User: What is the starting design, and how does it sit on its target?

Target, a bacterial SpoVT-AbrB domain-containing protein: MELINRTHQRSRKGESTVSVTIKGVITISKVAALTLGLKSGDEVAFYQDEKASADWYLKKEKGVKLRQNSAGGMLCNCASVARSLLKSIDKSEKANMMLATEPIEGGFYAIITRAAK

Starting binder: HRFRSFEEVRRYLFRRFRRVYRSFERRGDESEEAIQRLRRAAREFLREYRRGRREFGEPASEDEEYFLLRLHFRVLQAESIEEIYEAIMRLEQ

Co-folded model of the target and the binder:
Amino acid sequence: MELINRTHQRSRKGESTVSVTIKGVITISKVAALTLGLKSGDEVAFYQDEKASADWYLKKEKGVKLRQNSAGGMLCNCASVARSLLKSIDKSEKANMMLATEPIEGGFYAIITRAAK
Amino acid sequence: HRFRSFEEVRRYLFRRFRRVYRSFERRGDESEEAIQRLRRAAREFLREYRRGRREFGEPASEDEEYFLLRLHFRVLQAESIEEIYEAIMRLEQ
């Protein structure tokens, strides 16, 4: 039997997420921002697969400028992206989605839309 | 491993991946840990598949590269070991 004291361990199991609202607010959780190495002033771009409209990706490149929010995550405003994403997954006001923590080819991080809340 | 052709790499990758899947399937393991382990195996499969194509001078076509990217996305979206398995096995067709 091997035991480890977890009482003071900081959780690394906070979720890596992206959320969007119909008003154009896009929020990247603290875990996601740390994992992707995003800082205030960095820029990201959002990609949609034209042949599979619910397939969305985030990439660290010139695009929408990020700022840090009070929770330690990243925030940006882009109504066109937020609304297109919501429409593609049949949501009207908002969605909270997991963000992949490792990129696929080309530096794209998948936004996991299947289980959007 | 030293392979003589991409087809040998391909067969090895499918055999290895199938073995990992069956280890969870036999136990009825539907835990998040099993899902994450199989997801990791699937991602490694896709990386090694591309590497094998490059190493043997058989680069994937643009259509196949697109197909591989979509499979990778499906692997990341999957919520069960069955979904991950089915995604990878589409490449065997």

Expert: It is a helical minibinder of 93 residues, with no reliable placement on the target. All structures and outcomes here are predicted by computation, and none is measured. Each trial mutates the reference, meaning the best design so far.

User: What do L69N and R70E do in the binder's helix 3?

Expert: Neither Leu69 nor Arg70 has a dependable contact to begin with. The variant ranks worse and finds no settled position, so contacts offer no explanation.

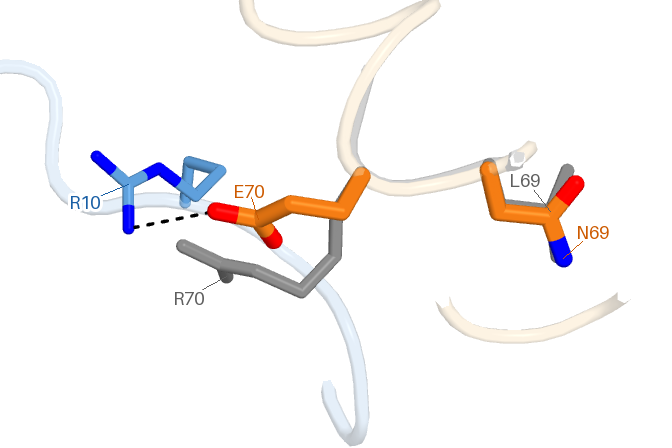
L69N and R70E near target Arg10, with the old binder overlaid on the new pose; close-ups show old side chains gray, new ones orange and target residues blue. Throughout, dashed lines are the polar contacts of just the one model drawn; the discussion ignores those that don't recur across predictions.

User: What about R43M, R70K and E83A?

Expert: These span helices 2, 3 and 4, at positions without established partners. Predicted binding is weaker, and the placement stays uncertain.

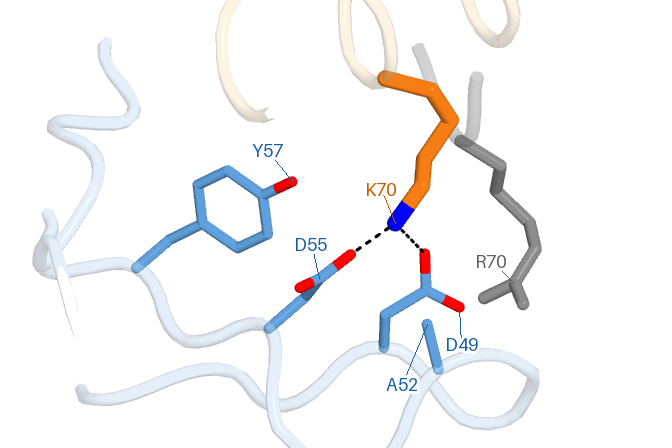
R70K with target Asp49, Ala52, Asp55 and Tyr57.

User: And F73I with Q77L?

Expert: Phe73 and Gln77 lie a turn apart on helix 3, with no known contacts. The pair is predicted to be harmful. Both new side chains are aliphatic, but no definite interface forms around them.

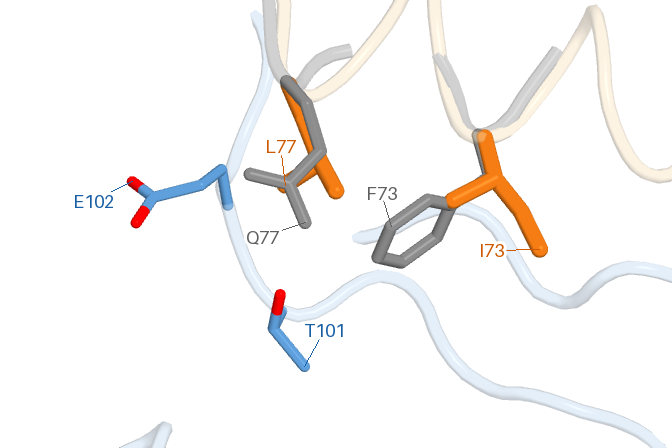
F73I and Q77L near target Thr101 and Glu102, with the old binder overlaid on the new pose.

User: How do R50S, Q77N and E79D fare?

Expert: They shorten side chains in helix 2, helix 3 and the following loop, none with a defined partner. This variant is predicted to bind more weakly, and its position remains unresolved.

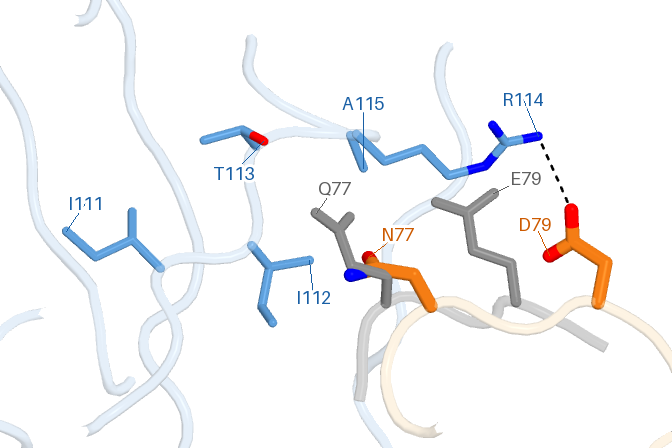
Q77N and E79D beside target Ile111 through Ala115.

User: What happens with R43E, F73L and E83Y?

Expert: The old residues have no contacts that can be trusted. The combination ranks worse, again without a clear docking position, so the starting design remains the reference.

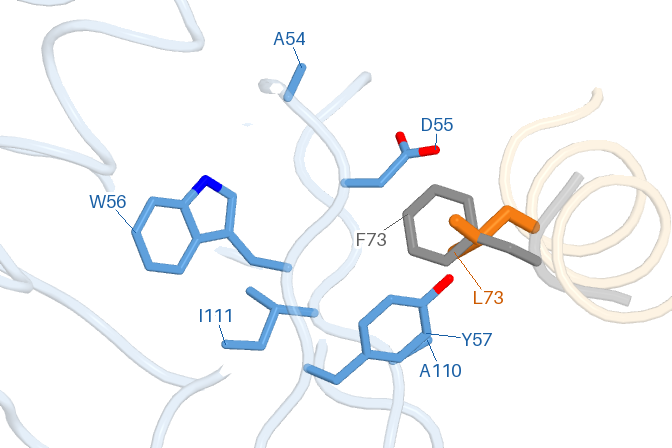
F73L with target Asp55, Trp56, Tyr57 and Ala110.

User: And L69F with L76E?

Expert: Both leucines are on helix 3, without established contacts. Predicted binding is far stronger, and this becomes the reference. The binder now has a defined position: its Phe69 nestles against the target's strand residue Tyr57 and loop residues Ile104 and Phe108, while its Glu76 rests on target Ala100 and Ala110. The larger ring plausibly fills a hydrophobic patch better than leucine, though either mutation could drive the gain.

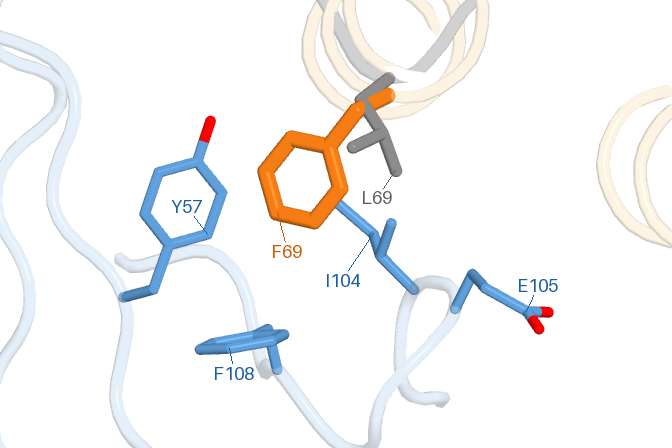
L69F with target Tyr57, Ile104, Glu105 and Phe108.

User: What do Y66D, R70K and E83D do to that design?

Expert: On helix 3, Tyr66 hydrogen-bonds to target Asp49 and lies against it and Lys51, while Arg70 forms a salt bridge with target Asp55. Helix 4's Glu83 pairs with target Arg114. The variant ranks far worse and loses its defined position. Replacing the tyrosine with an acid near Asp49 may cause repulsion, and Asp83 may be too short for its salt bridge.

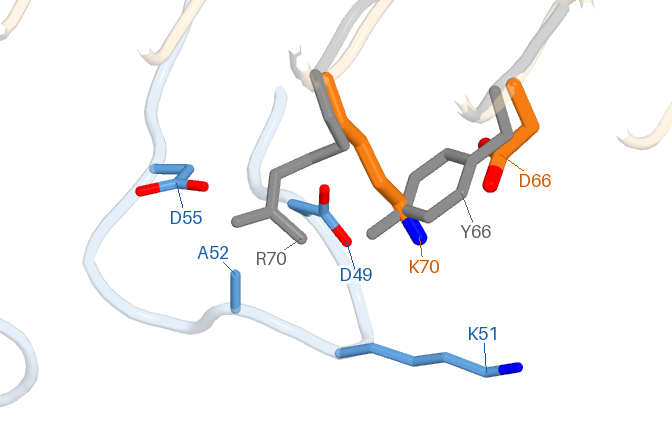
R70K and Y66D with target Asp49, Lys51, Ala52 and Asp55.

User: How about R47E, E76D and Q77R?

Expert: Helix 2's Arg47 pairs with target Glu102, and Glu76 touches target Ala100 and Ala110. Gln77 lies against target Ile112 and makes a backbone hydrogen bond with Arg114. The set is predicted to be very harmful, leaving no reliable placement. Like charges may be responsible, with Glu47 near the target's Glu102 and Arg77 near its Arg114.

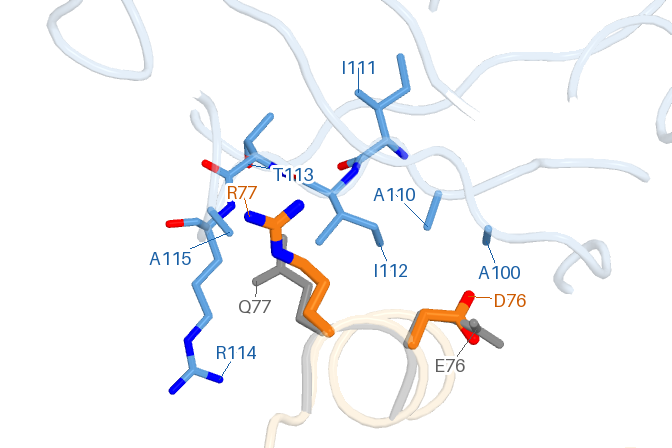
Q77R and E76D overlaid on the earlier pose, near target Ala100, Ala110, Ile112 and Arg114.

User: What comes of E7R, E30T and R70K?

Expert: Glu7 in helix 1 and Glu30 in a loop make no lasting target contact, while Arg70 pairs with target Asp55. The variant is predicted to bind more tightly and becomes the reference. Arg7 and Thr30 also lack steady partners, but Lys70 bridges target Asp49 and Asp55 and hydrogen-bonds to Tyr57. Binder Arg50 gains a salt bridge with target Glu105 too.

Lysine's compact charged tip may fit well between the two acids. However, R70K is never tested alone, and it also appears in two variants that rank worse.

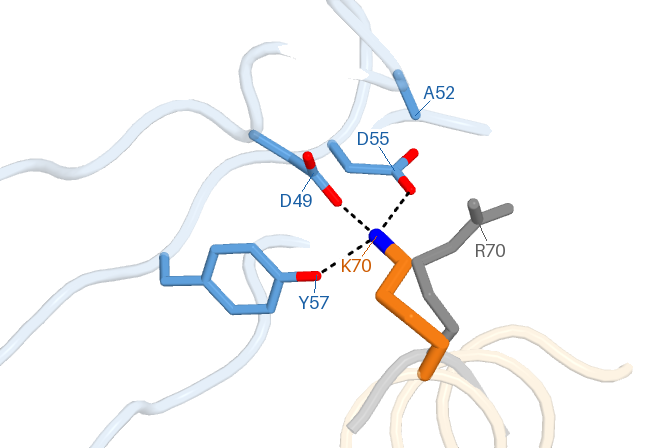
R70K with target Asp49, Ala52, Asp55 and Tyr57.

User: And S23E, F24L and F73L?

Expert: Ser23 and Phe24 in helix 1 have no persistent target contacts, whereas Phe73 touches target Asp55, Tyr57 and Ala110. This design ranks better, so all three mutations join the reference. Leu73 keeps Asp55 and Tyr57 but not Ala110, binder Lys70 loses its hydrogen bond to Tyr57, and the helix 1 replacements gain no steady partner. The contacts do not explain the improvement.

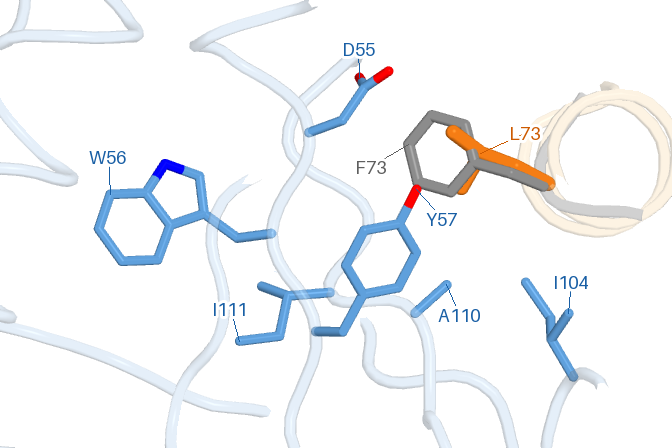
F73L with target Asp55, Tyr57, Ile104 and Ala110.

User: What do F69M and E76D do?

Expert: Phe69 sits against target Tyr57, Ile104 and Phe108, and Glu76 now touches only Ala100. Predicted binding is much weaker, and the placement becomes uncertain. Flexible methionine may be a poor substitute for a flat ring, or aspartate may lack glutamate's reach.

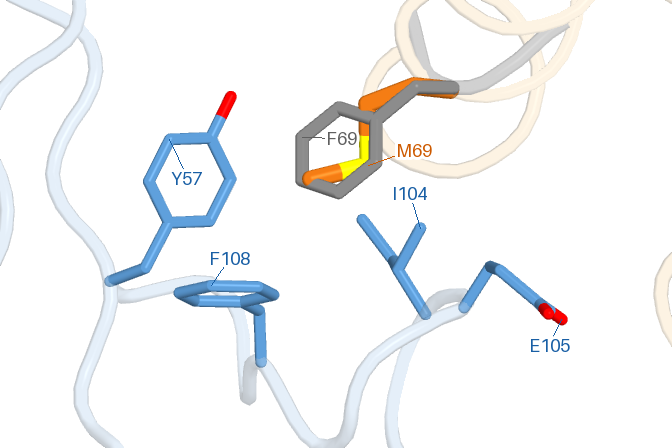
F69M overlaid on the earlier pose, with target Tyr57, Ile104 and Phe108.

User: What about Y66H, H72W and E76W?

Expert: Along helix 3, Tyr66 contacts target Asp49 and Lys51, His72 touches Ile104, and Glu76 meets Ala100. The result ranks far worse, with no dependable interface. Two tryptophans may crowd the target's loop, and histidine may fall short of Asp49.

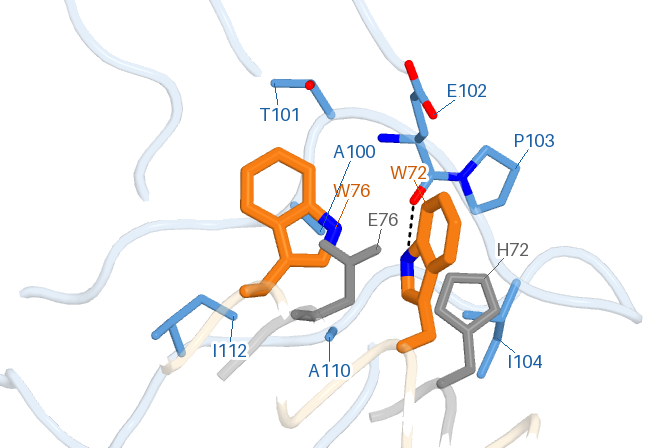
E76W and H72W near target Ala100, Pro103, Ile104 and Ile112.

User: How do K70Q, L73F and A78I turn out?

Expert: Lys70 bridges target Asp49 and Asp55, Leu73 lies on Asp55 and Tyr57, and loop residue Ala78 just grazes Arg114. The variant is predicted to bind far more weakly and has no settled position. Phe73 is tolerated in earlier references, so losing lysine's charge or adding bulk at 78 seems the likelier cause.

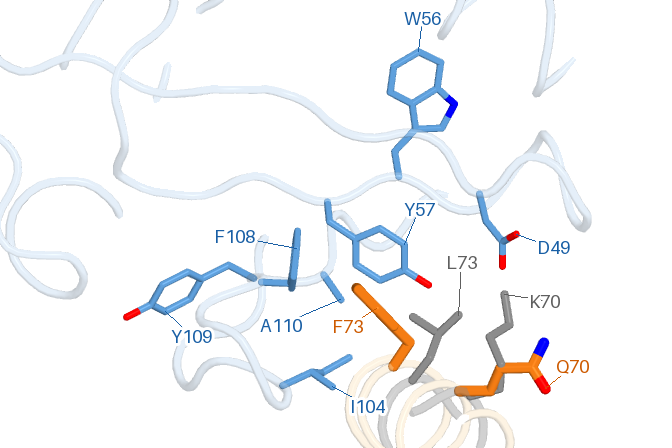
L73F and K70Q overlaid on the earlier pose, near target Asp49, Tyr57 and Ala110.

User: And R43H with Q77W?

Expert: Arg43 leans on target Glu102, while Gln77 contacts Ile112 and has its backbone hydrogen bond with Arg114. Together the mutations are predicted to be very harmful, and the docking becomes unclear. Tryptophan may be too large for that spot, and histidine gives up length and most of the charge beside an acid.

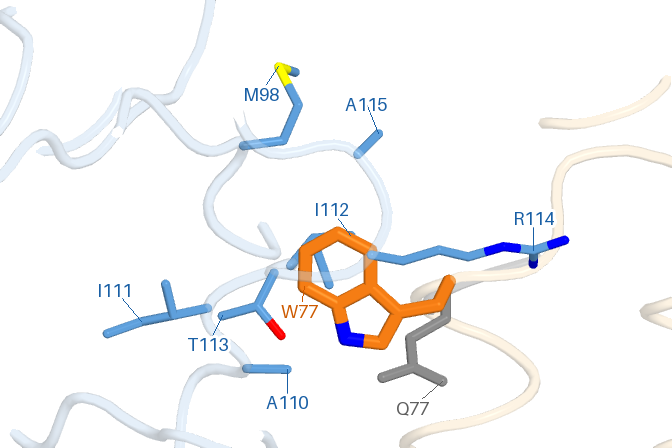
Q77W overlaid on the earlier pose, near target Met98, Ile112 and Arg114.

User: What happens with F69E, K70I and L73M?

Expert: Phe69 covers the target's hydrophobic patch, Lys70 pairs with its two aspartates, and Leu73 touches its Asp55 and Tyr57. Predicted binding is far weaker, with no trustworthy placement. The chemistry is probably mismatched twice over, with a charge facing the nonpolar patch and a nonpolar side chain facing the acids.

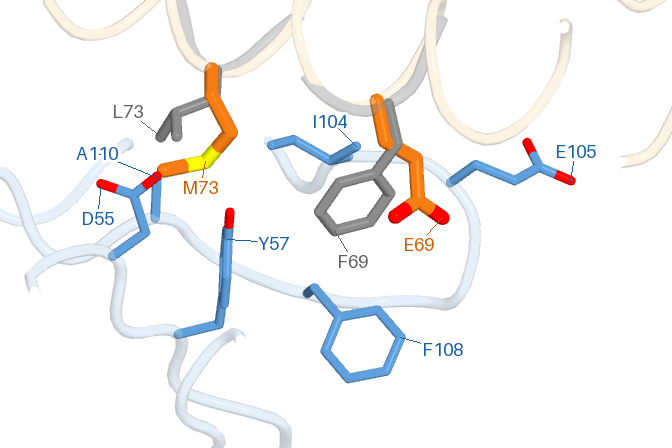
F69E and L73M overlaid on the earlier pose, with target Asp55, Tyr57, Ile104 and Phe108.

User: And R50N, E76D and A78E?

Expert: Arg50 lies against target Glu105 and forms a salt bridge with it, Glu76 touches Ala100, and Ala78 brushes Arg114. The variant ranks much worse and loses its defined position. The missing salt bridge may matter. So may E76D, since all three variants carrying it fare far worse, though each has other mutations.

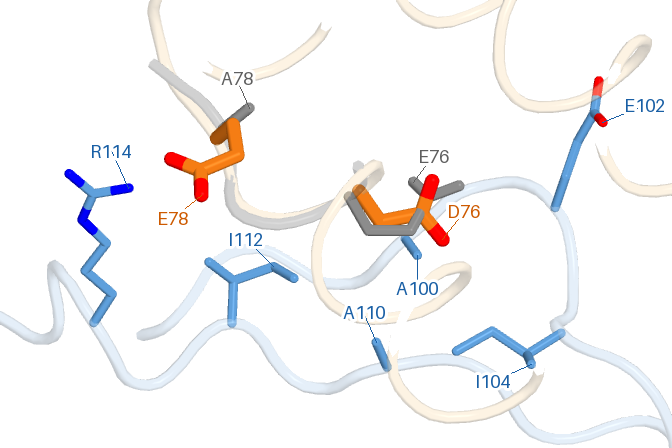
E76D and A78E overlaid on the earlier pose, near target Ala100, Ile112 and Arg114.

User: Which design is best overall?

Expert: The one carrying L69F, L76E, E7R, E30T, R70K, S23E, F24L and F73L. It ranks far better than the start and has a confidently predicted interface.

Its sequence: HRFRSFREVRRYLFRRFRRVYRELERRGDTSEEAIQRLRRAAREFLREYRRGRREFGEPASEDEEYFLFKLHLRVEQAESIEEIYEAIMRLEQ

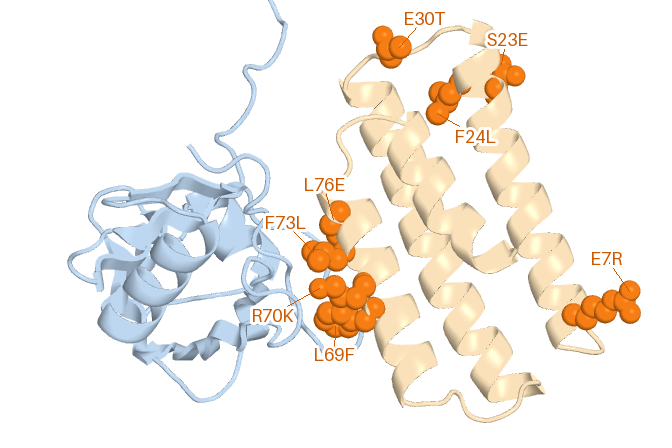
The final complex, with the target pale blue, the binder pale orange and side chains that differ from the start as orange spheres.

User: What does this target want from a binder?

Expert: The predictions favor an interface built on helix 3, with an aromatic ring at binder position 69 against target Tyr57, Ile104 and Phe108. Beside it, they favor a positive charge at 70 for target Asp49 and Asp55, and a hydrophobic residue at 73, leucine in the best design. The binder's Tyr66, His72, Glu76 and Gln77 complete this face, meeting target Asp49, Ile104, Ala100 and Ile112 respectively.

Complementary charges flank it: binder Arg43 and Arg50 meet target Glu102 and Glu105, and binder Glu79 and Glu83 pair with target Arg114.

The predictions argue against losing the ring at 69 or the charge at 70, shortening Glu76, placing tryptophan at 72, 76 or 77, and bringing like charges together. Every trial combines mutations, so these preferences for individual positions remain inferences.